# Binder mutations against an Acinetobacter DUF4189 protein

The target is the DUF4189 domain-containing protein of Acinetobacter dispersus.

Target sequence: MKKYIKHLIGLVVLLGLSCSVYAEGGCPNGMTPVNNGQNWTCISGGNDTPLQQEQTPLPPPKPTGYWLKTWGAIASDEYTGDAGTITGKSKKQEAETEALKRCSKVGSRNCRILLTYENQCAASAWGSGYMVSVSAPSIEQAESLALKGCSRKSSECKIVYSDCTKPEFIQY

Starting binder sequence: QREVAMDVKPMIKRLAKIIIAEYRRAGGRKSLREVIRDILRELGLPEFLVDELAREAERMMRQ

All structures and mutation effects described here are computed predictions, not measurements.

## Round 1

Against the starting binder, the first template, a variant with D to N at position 7, I to V at 39 and A to V at 54 ties on predicted affinity. Binder N7 rests on target Y130 as the aspartate does, suggesting that the charge is dispensable. The other two positions make no lasting target contact. The template stays.

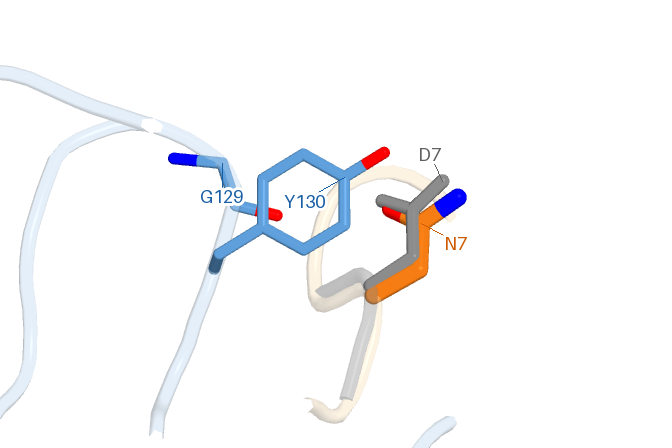
D to N at position 7, with the old side chain gray, the new one orange and target G129 and Y130 blue. These views use one predicted model apiece and draw its polar contacts as dashes; the text goes by what most predictions agree on, which may be fewer bonds.

## Round 2

The binder with V to A at position 8, R to K at 14 and L to I at 45 should bind less avidly than the template, and is dropped. Alanine keeps its backbone hydrogen bond but stops packing against target G129 and Y130, while isoleucine leaves target G81 and only grazes T80. Thinner packing may explain the loss.

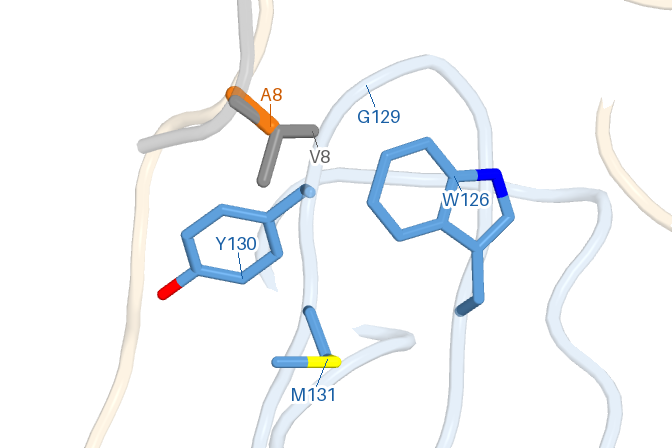
V to A at position 8, near target W126, G129 and Y130.

## Round 3

Mutating Q to N at position 1, R to Q at 2 and V to M at 8 is expected to raise affinity. Glutamine 2 adds packing against target L115 and hydrogen bonds to T116 and S135. Methionine keeps target W126 and trades packing against G129 and Y130 for the nonpolar M131. Either change could contribute, and all three mutations enter the template.

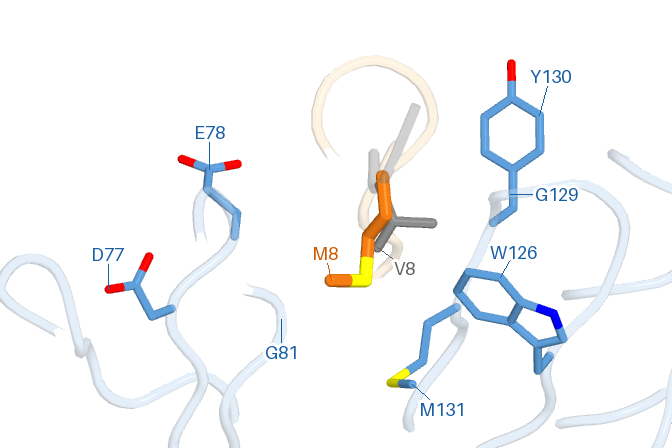
V to M at position 8, near target W126 and M131.

## Round 4

Against the template, Q to M at position 2 ties on predicted affinity and is not kept. Contacts with target L115 and T116 vanish, but backbone hydrogen bonds to S135 persist, so strand pairing may matter more than the glutamine side chain.

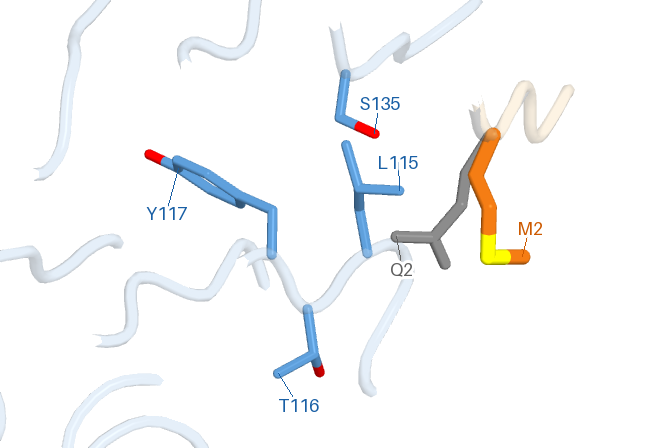
Q to M at position 2, near target L115, T116 and S135.

## Round 5

The binder with D to N at position 7, I to V at 12 and R to E at 25 is predicted to bind more avidly, and becomes the template. Positions 7 and 12 retain target Y130 and W126, and 25 remains outside the interface. The benefit may be indirect: binder M8 reaches target E78, and binder R55 regains a salt bridge to target E156.

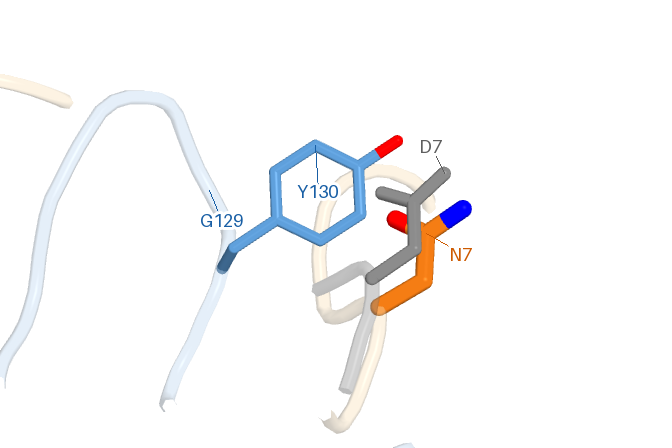
D to N at position 7, beside target G129 and Y130.

## Round 6

Mutating L to K at position 43, G to I at 44 and F to V at 48 is expected to leave affinity intact. Positions 43 and 44 still only brush the target. Valine keeps target W126 and V160 and exchanges M131 for K158, so a ring seems optional here. The template stays.

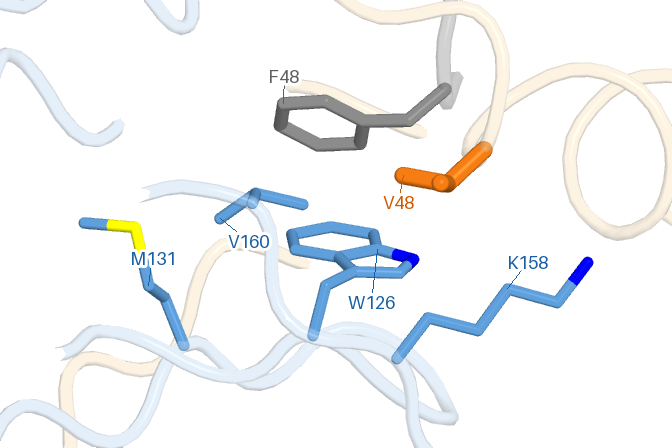
F to V at position 48, near target W126, K158 and V160.

## Round 7

Against the template, the variant with A to N at position 5, R to K at 14 and F to L at 48 loses heavily on predicted affinity and is discarded. Lysine lacks arginine's hydrogen bond to the target Y79 backbone, leucine loses target M131, and asparagine still meets target K153. Since valine at 48 is tolerated in round 6, the smaller side chain alone is an unlikely cause.

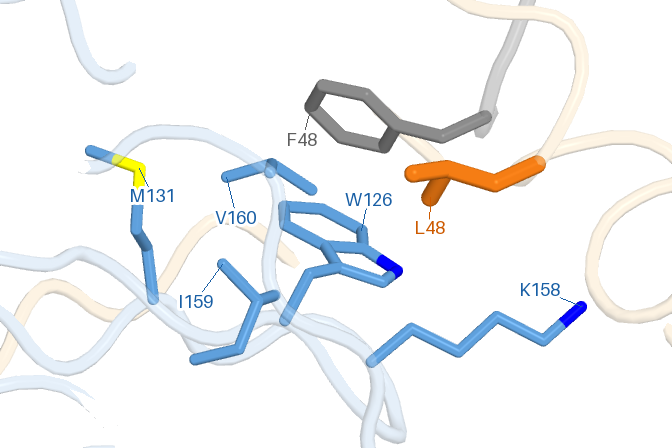
F to L at position 48, near target W126, M131 and V160.

## Round 8

The binder with E to N at position 3, N to K at 7 and L to T at 45 is predicted to bind far less avidly, and is dropped. It cannot be placed reliably, so its contacts are unknown. Asparagine lacks the charge for glutamate's salt bridge to target R152, which is one possible cost.

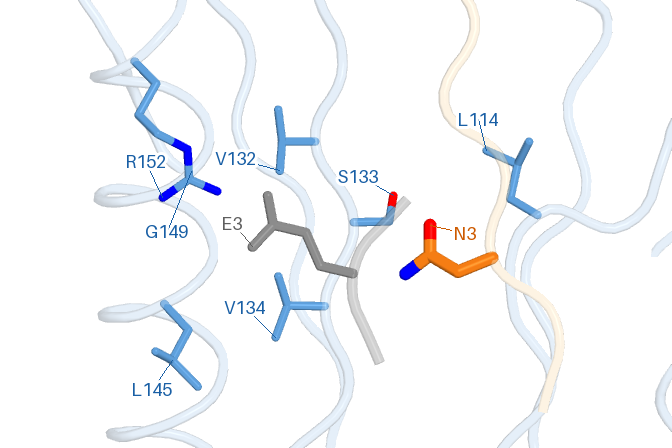
E to N at position 3, overlaid on the template's pose near target V132, V134 and R152.

## Round 9

Mutating Q to L at position 2, F to Q at 48 and E to M at 52 is expected to lower affinity sharply, and the template stays. No dependable binding geometry emerges. Polar glutamine may suit target W126, M131 and V160 poorly compared with phenylalanine, though its effect is not isolated.

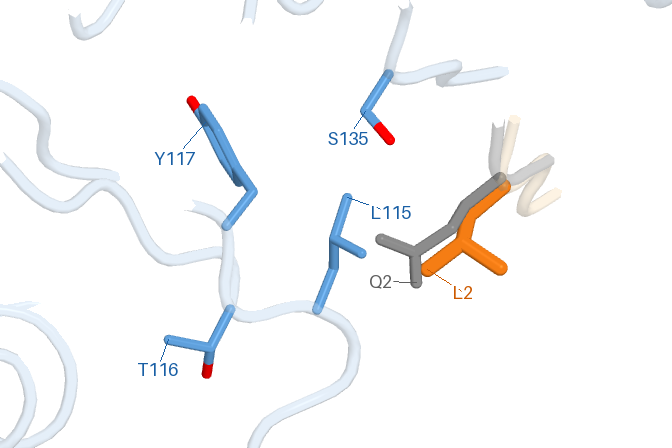
Q to L at position 2, with target L115, T116 and S135.

## Round 10

Against the template, the variant with M to Q at position 11, E to D at 52 and R to N at 55 loses on predicted affinity and is set aside. Positions 11 and 52 trade packing for hydrogen bonds to the target's E78 backbone and W126, and 55 loses its salt bridge to target E156. The new bonds apparently do not compensate.

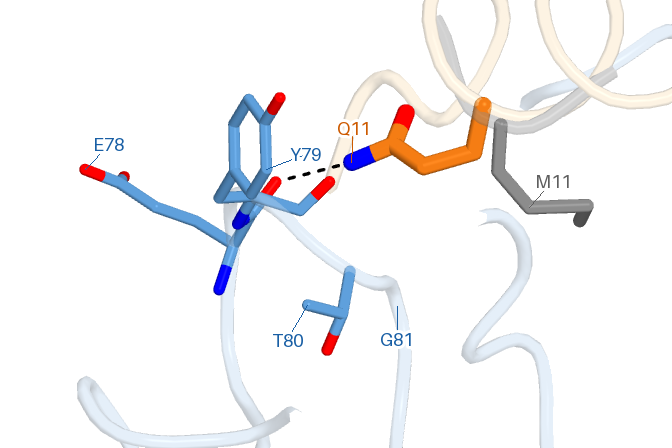
M to Q at position 11, near target E78 to G81, with the template overlaid on the new pose.

## Round 11

The binder with A to N at position 5, L to F at 45 and E to K at 52 is predicted to bind far less avidly, and is dropped. Lysine forms a salt bridge with target E156 but abandons W126 and S128, while phenylalanine loses target D82. Asparagine 5 also features in round 7's large loss, which makes it suspect without proving it responsible.

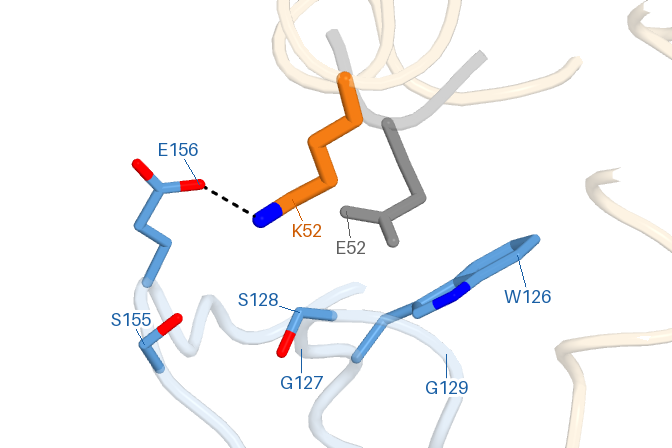
E to K at position 52, near target W126, G127 and E156.

## Round 12

K to E at position 9 in the binder is expected to lower affinity and is not kept. Lysine lies against target G129 and Y130, whereas glutamate offers only a backbone hydrogen bond to G129. Binder N7 also loses target Y130, so the longer, positive side chain may help seat this segment.

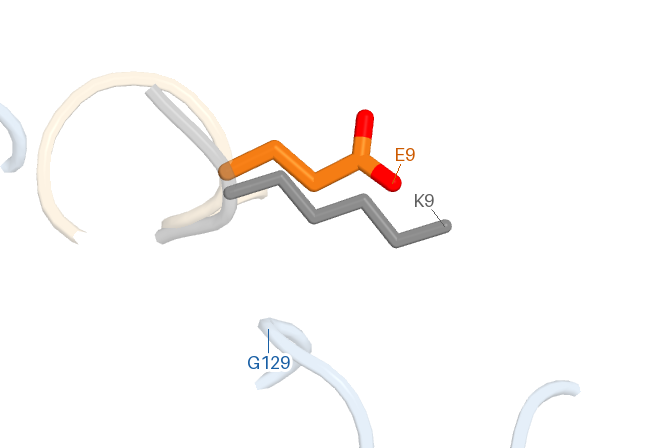
K to E at position 9, beside target G129, with the template overlaid on the new pose.

## Round 13

Against the template, the variant with N to Q at position 1, L to F at 49 and E to H at 52 loses heavily on predicted affinity and is discarded. Glutamine adds target L145 and phenylalanine adds target M131, but histidine only skims target W126. The binder shifts and sheds packing against target E78, Y79 and G81, which may outweigh the additions.

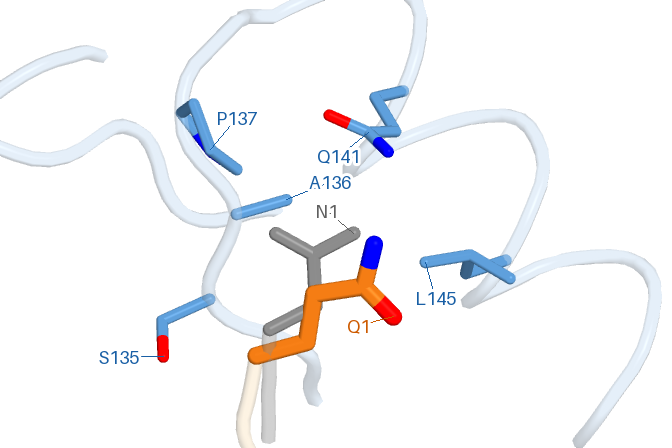
N to Q at position 1, near target A136 and L145.

## Round 14

The binder with I to V at position 39 is predicted to bind more avidly, and becomes the template. Neither residue makes a lasting target contact, so the contacts do not explain the gain. The same mutation is part of a tie in round 1, in a different sequence context.

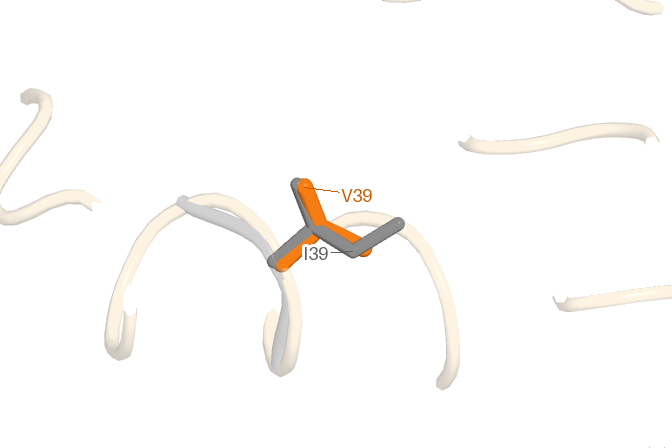
I to V at position 39, with the earlier binder overlaid on the new pose and no target residue nearby.

## Round 15

Mutating E to I at position 3, M to F at 6 and E to T at 22 is expected to lower affinity, and the template stays. Isoleucine gives up target V132 and the R152 salt bridge, and the stiffer phenylalanine loses target S76. Either loss could matter, while position 22 lies outside the interface.

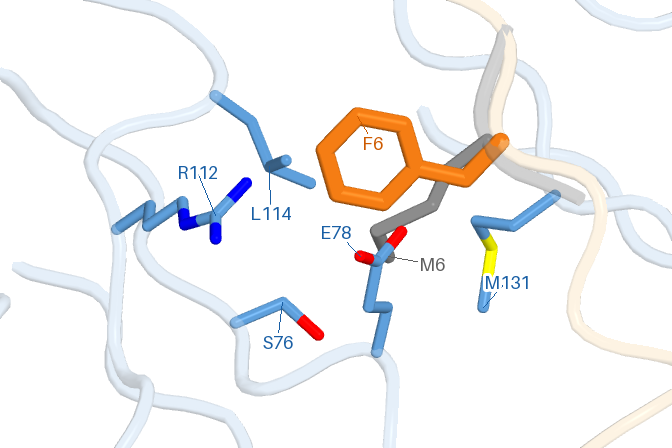
M to F at position 6, near target S76, E78 and L114.

## Round 16

Against the template, L to D at position 49 loses heavily on predicted affinity and is rejected. Leucine rests on target W126, while the variant finds no reliable placement. Burying a charge against that aromatic ring is probably costly.

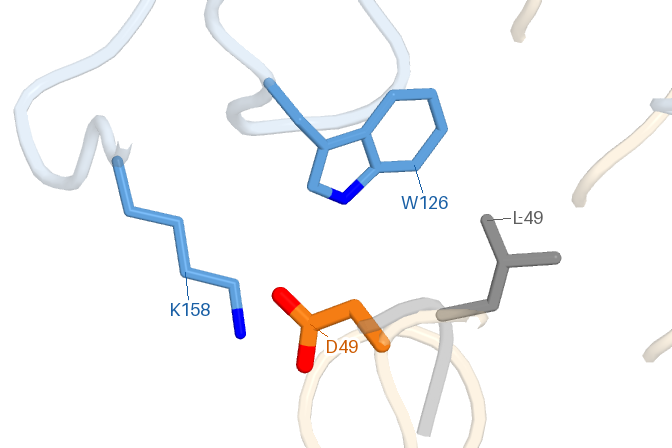
L to D at position 49, overlaid on the template's pose near target W126 and K158.

## Round 17

The binder with F to Y at position 48 is predicted to bind about as avidly as the template, which stays. Both rings meet target W126, M131 and V160, so the added hydroxyl appears neutral.

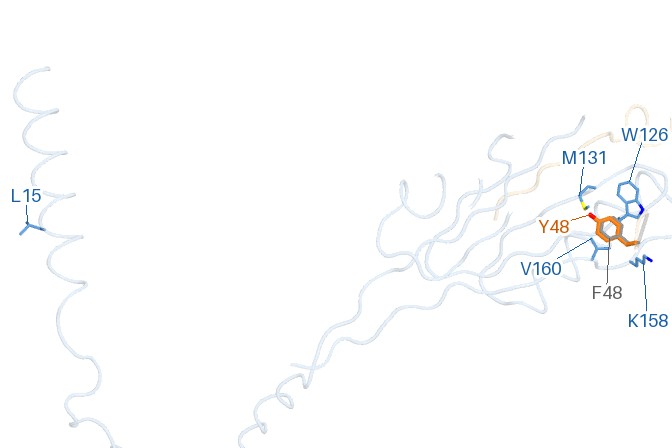
F to Y at position 48, near target W126, M131 and V160.

## Round 18

E to M at position 47 in the binder is expected to leave affinity intact and is not kept. Neither side chain engages the target consistently, which plausibly explains the tolerance.

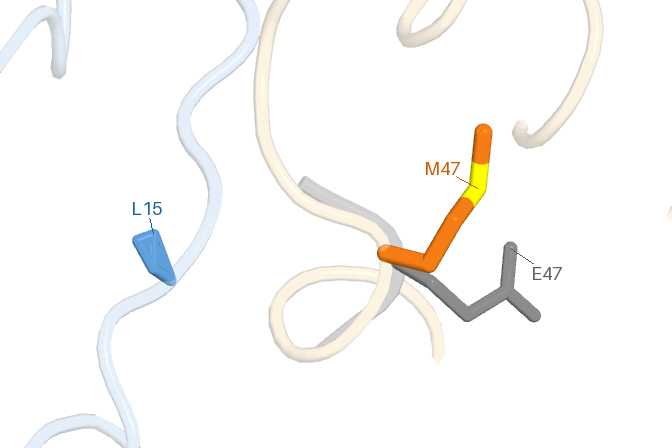
E to M at position 47, with target L15.

## Round 19

Against the template, L to K at position 43 loses on predicted affinity and is dropped. A glancing contact moves from target Y4 to D82, and binder K9 loses its backbone hydrogen bond to target G129. The cost may be indirect and depend on context, since round 6 includes this mutation and ties.

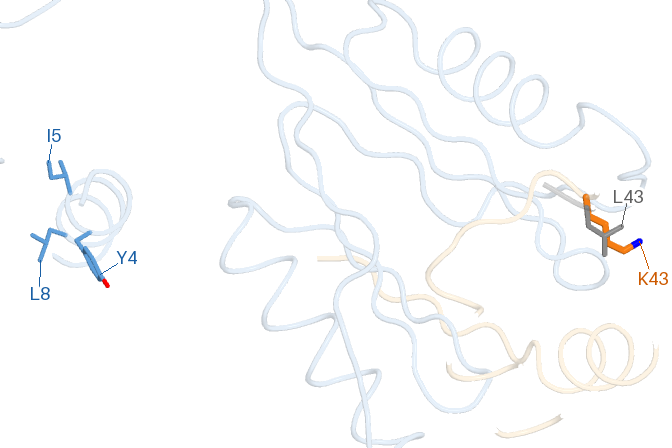
L to K at position 43, with target Y4, I5 and L8.

## What the target wants from a binder

The best design is the template from round 14, which also carries the mutations of rounds 3 and 5. Its predicted affinity is far better than the starting binder's, and its interface is modelled with confidence.

Final binder sequence: NQEVAMNMKPMVKRLAKIIIAEYREAGGRKSLREVIRDVLRELGLPEFLVDELAREAERMMRQ

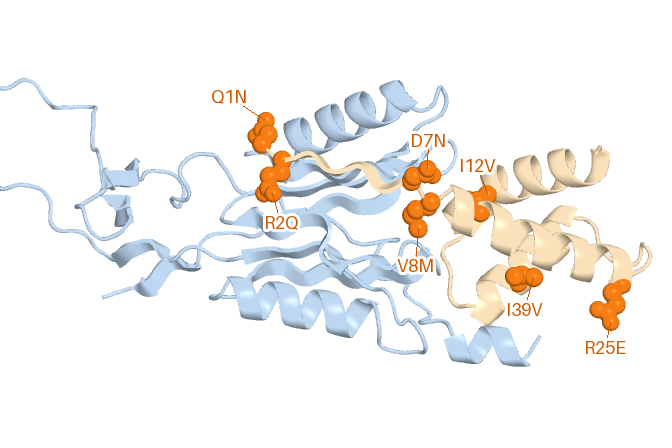
The final complex, with the target pale blue, the binder pale orange and side chains that differ from the start as orange spheres.

The predictions favor a binder whose backbone, at positions 2, 4, 6 and 8, pairs with target S135, S133, M131 and G129. Along this stretch they favor glutamate at 3 opposite target R152, flexible methionines at 6 and 8, and lysine at 9 against target Y130. Position 2 accepts glutamine or methionine.

They also favor nonpolar side chains around target W126: valine at 12, leucine at 49 and a ring, or possibly valine, at 48. Valine is preferred to isoleucine at 39, away from the interface. Binder M11 and R14 hold the target's Y79 loop, while binder E52 and R55 meet target W126 and E156. These look worth retaining, although they are only ever mutated in combination.

The predictions argue most directly against acidic residues at binder positions 9 and 49, and against lysine alone at 43. More tentatively, they disfavor asparagine at 5, glutamine at 48 and replacing glutamate at 52.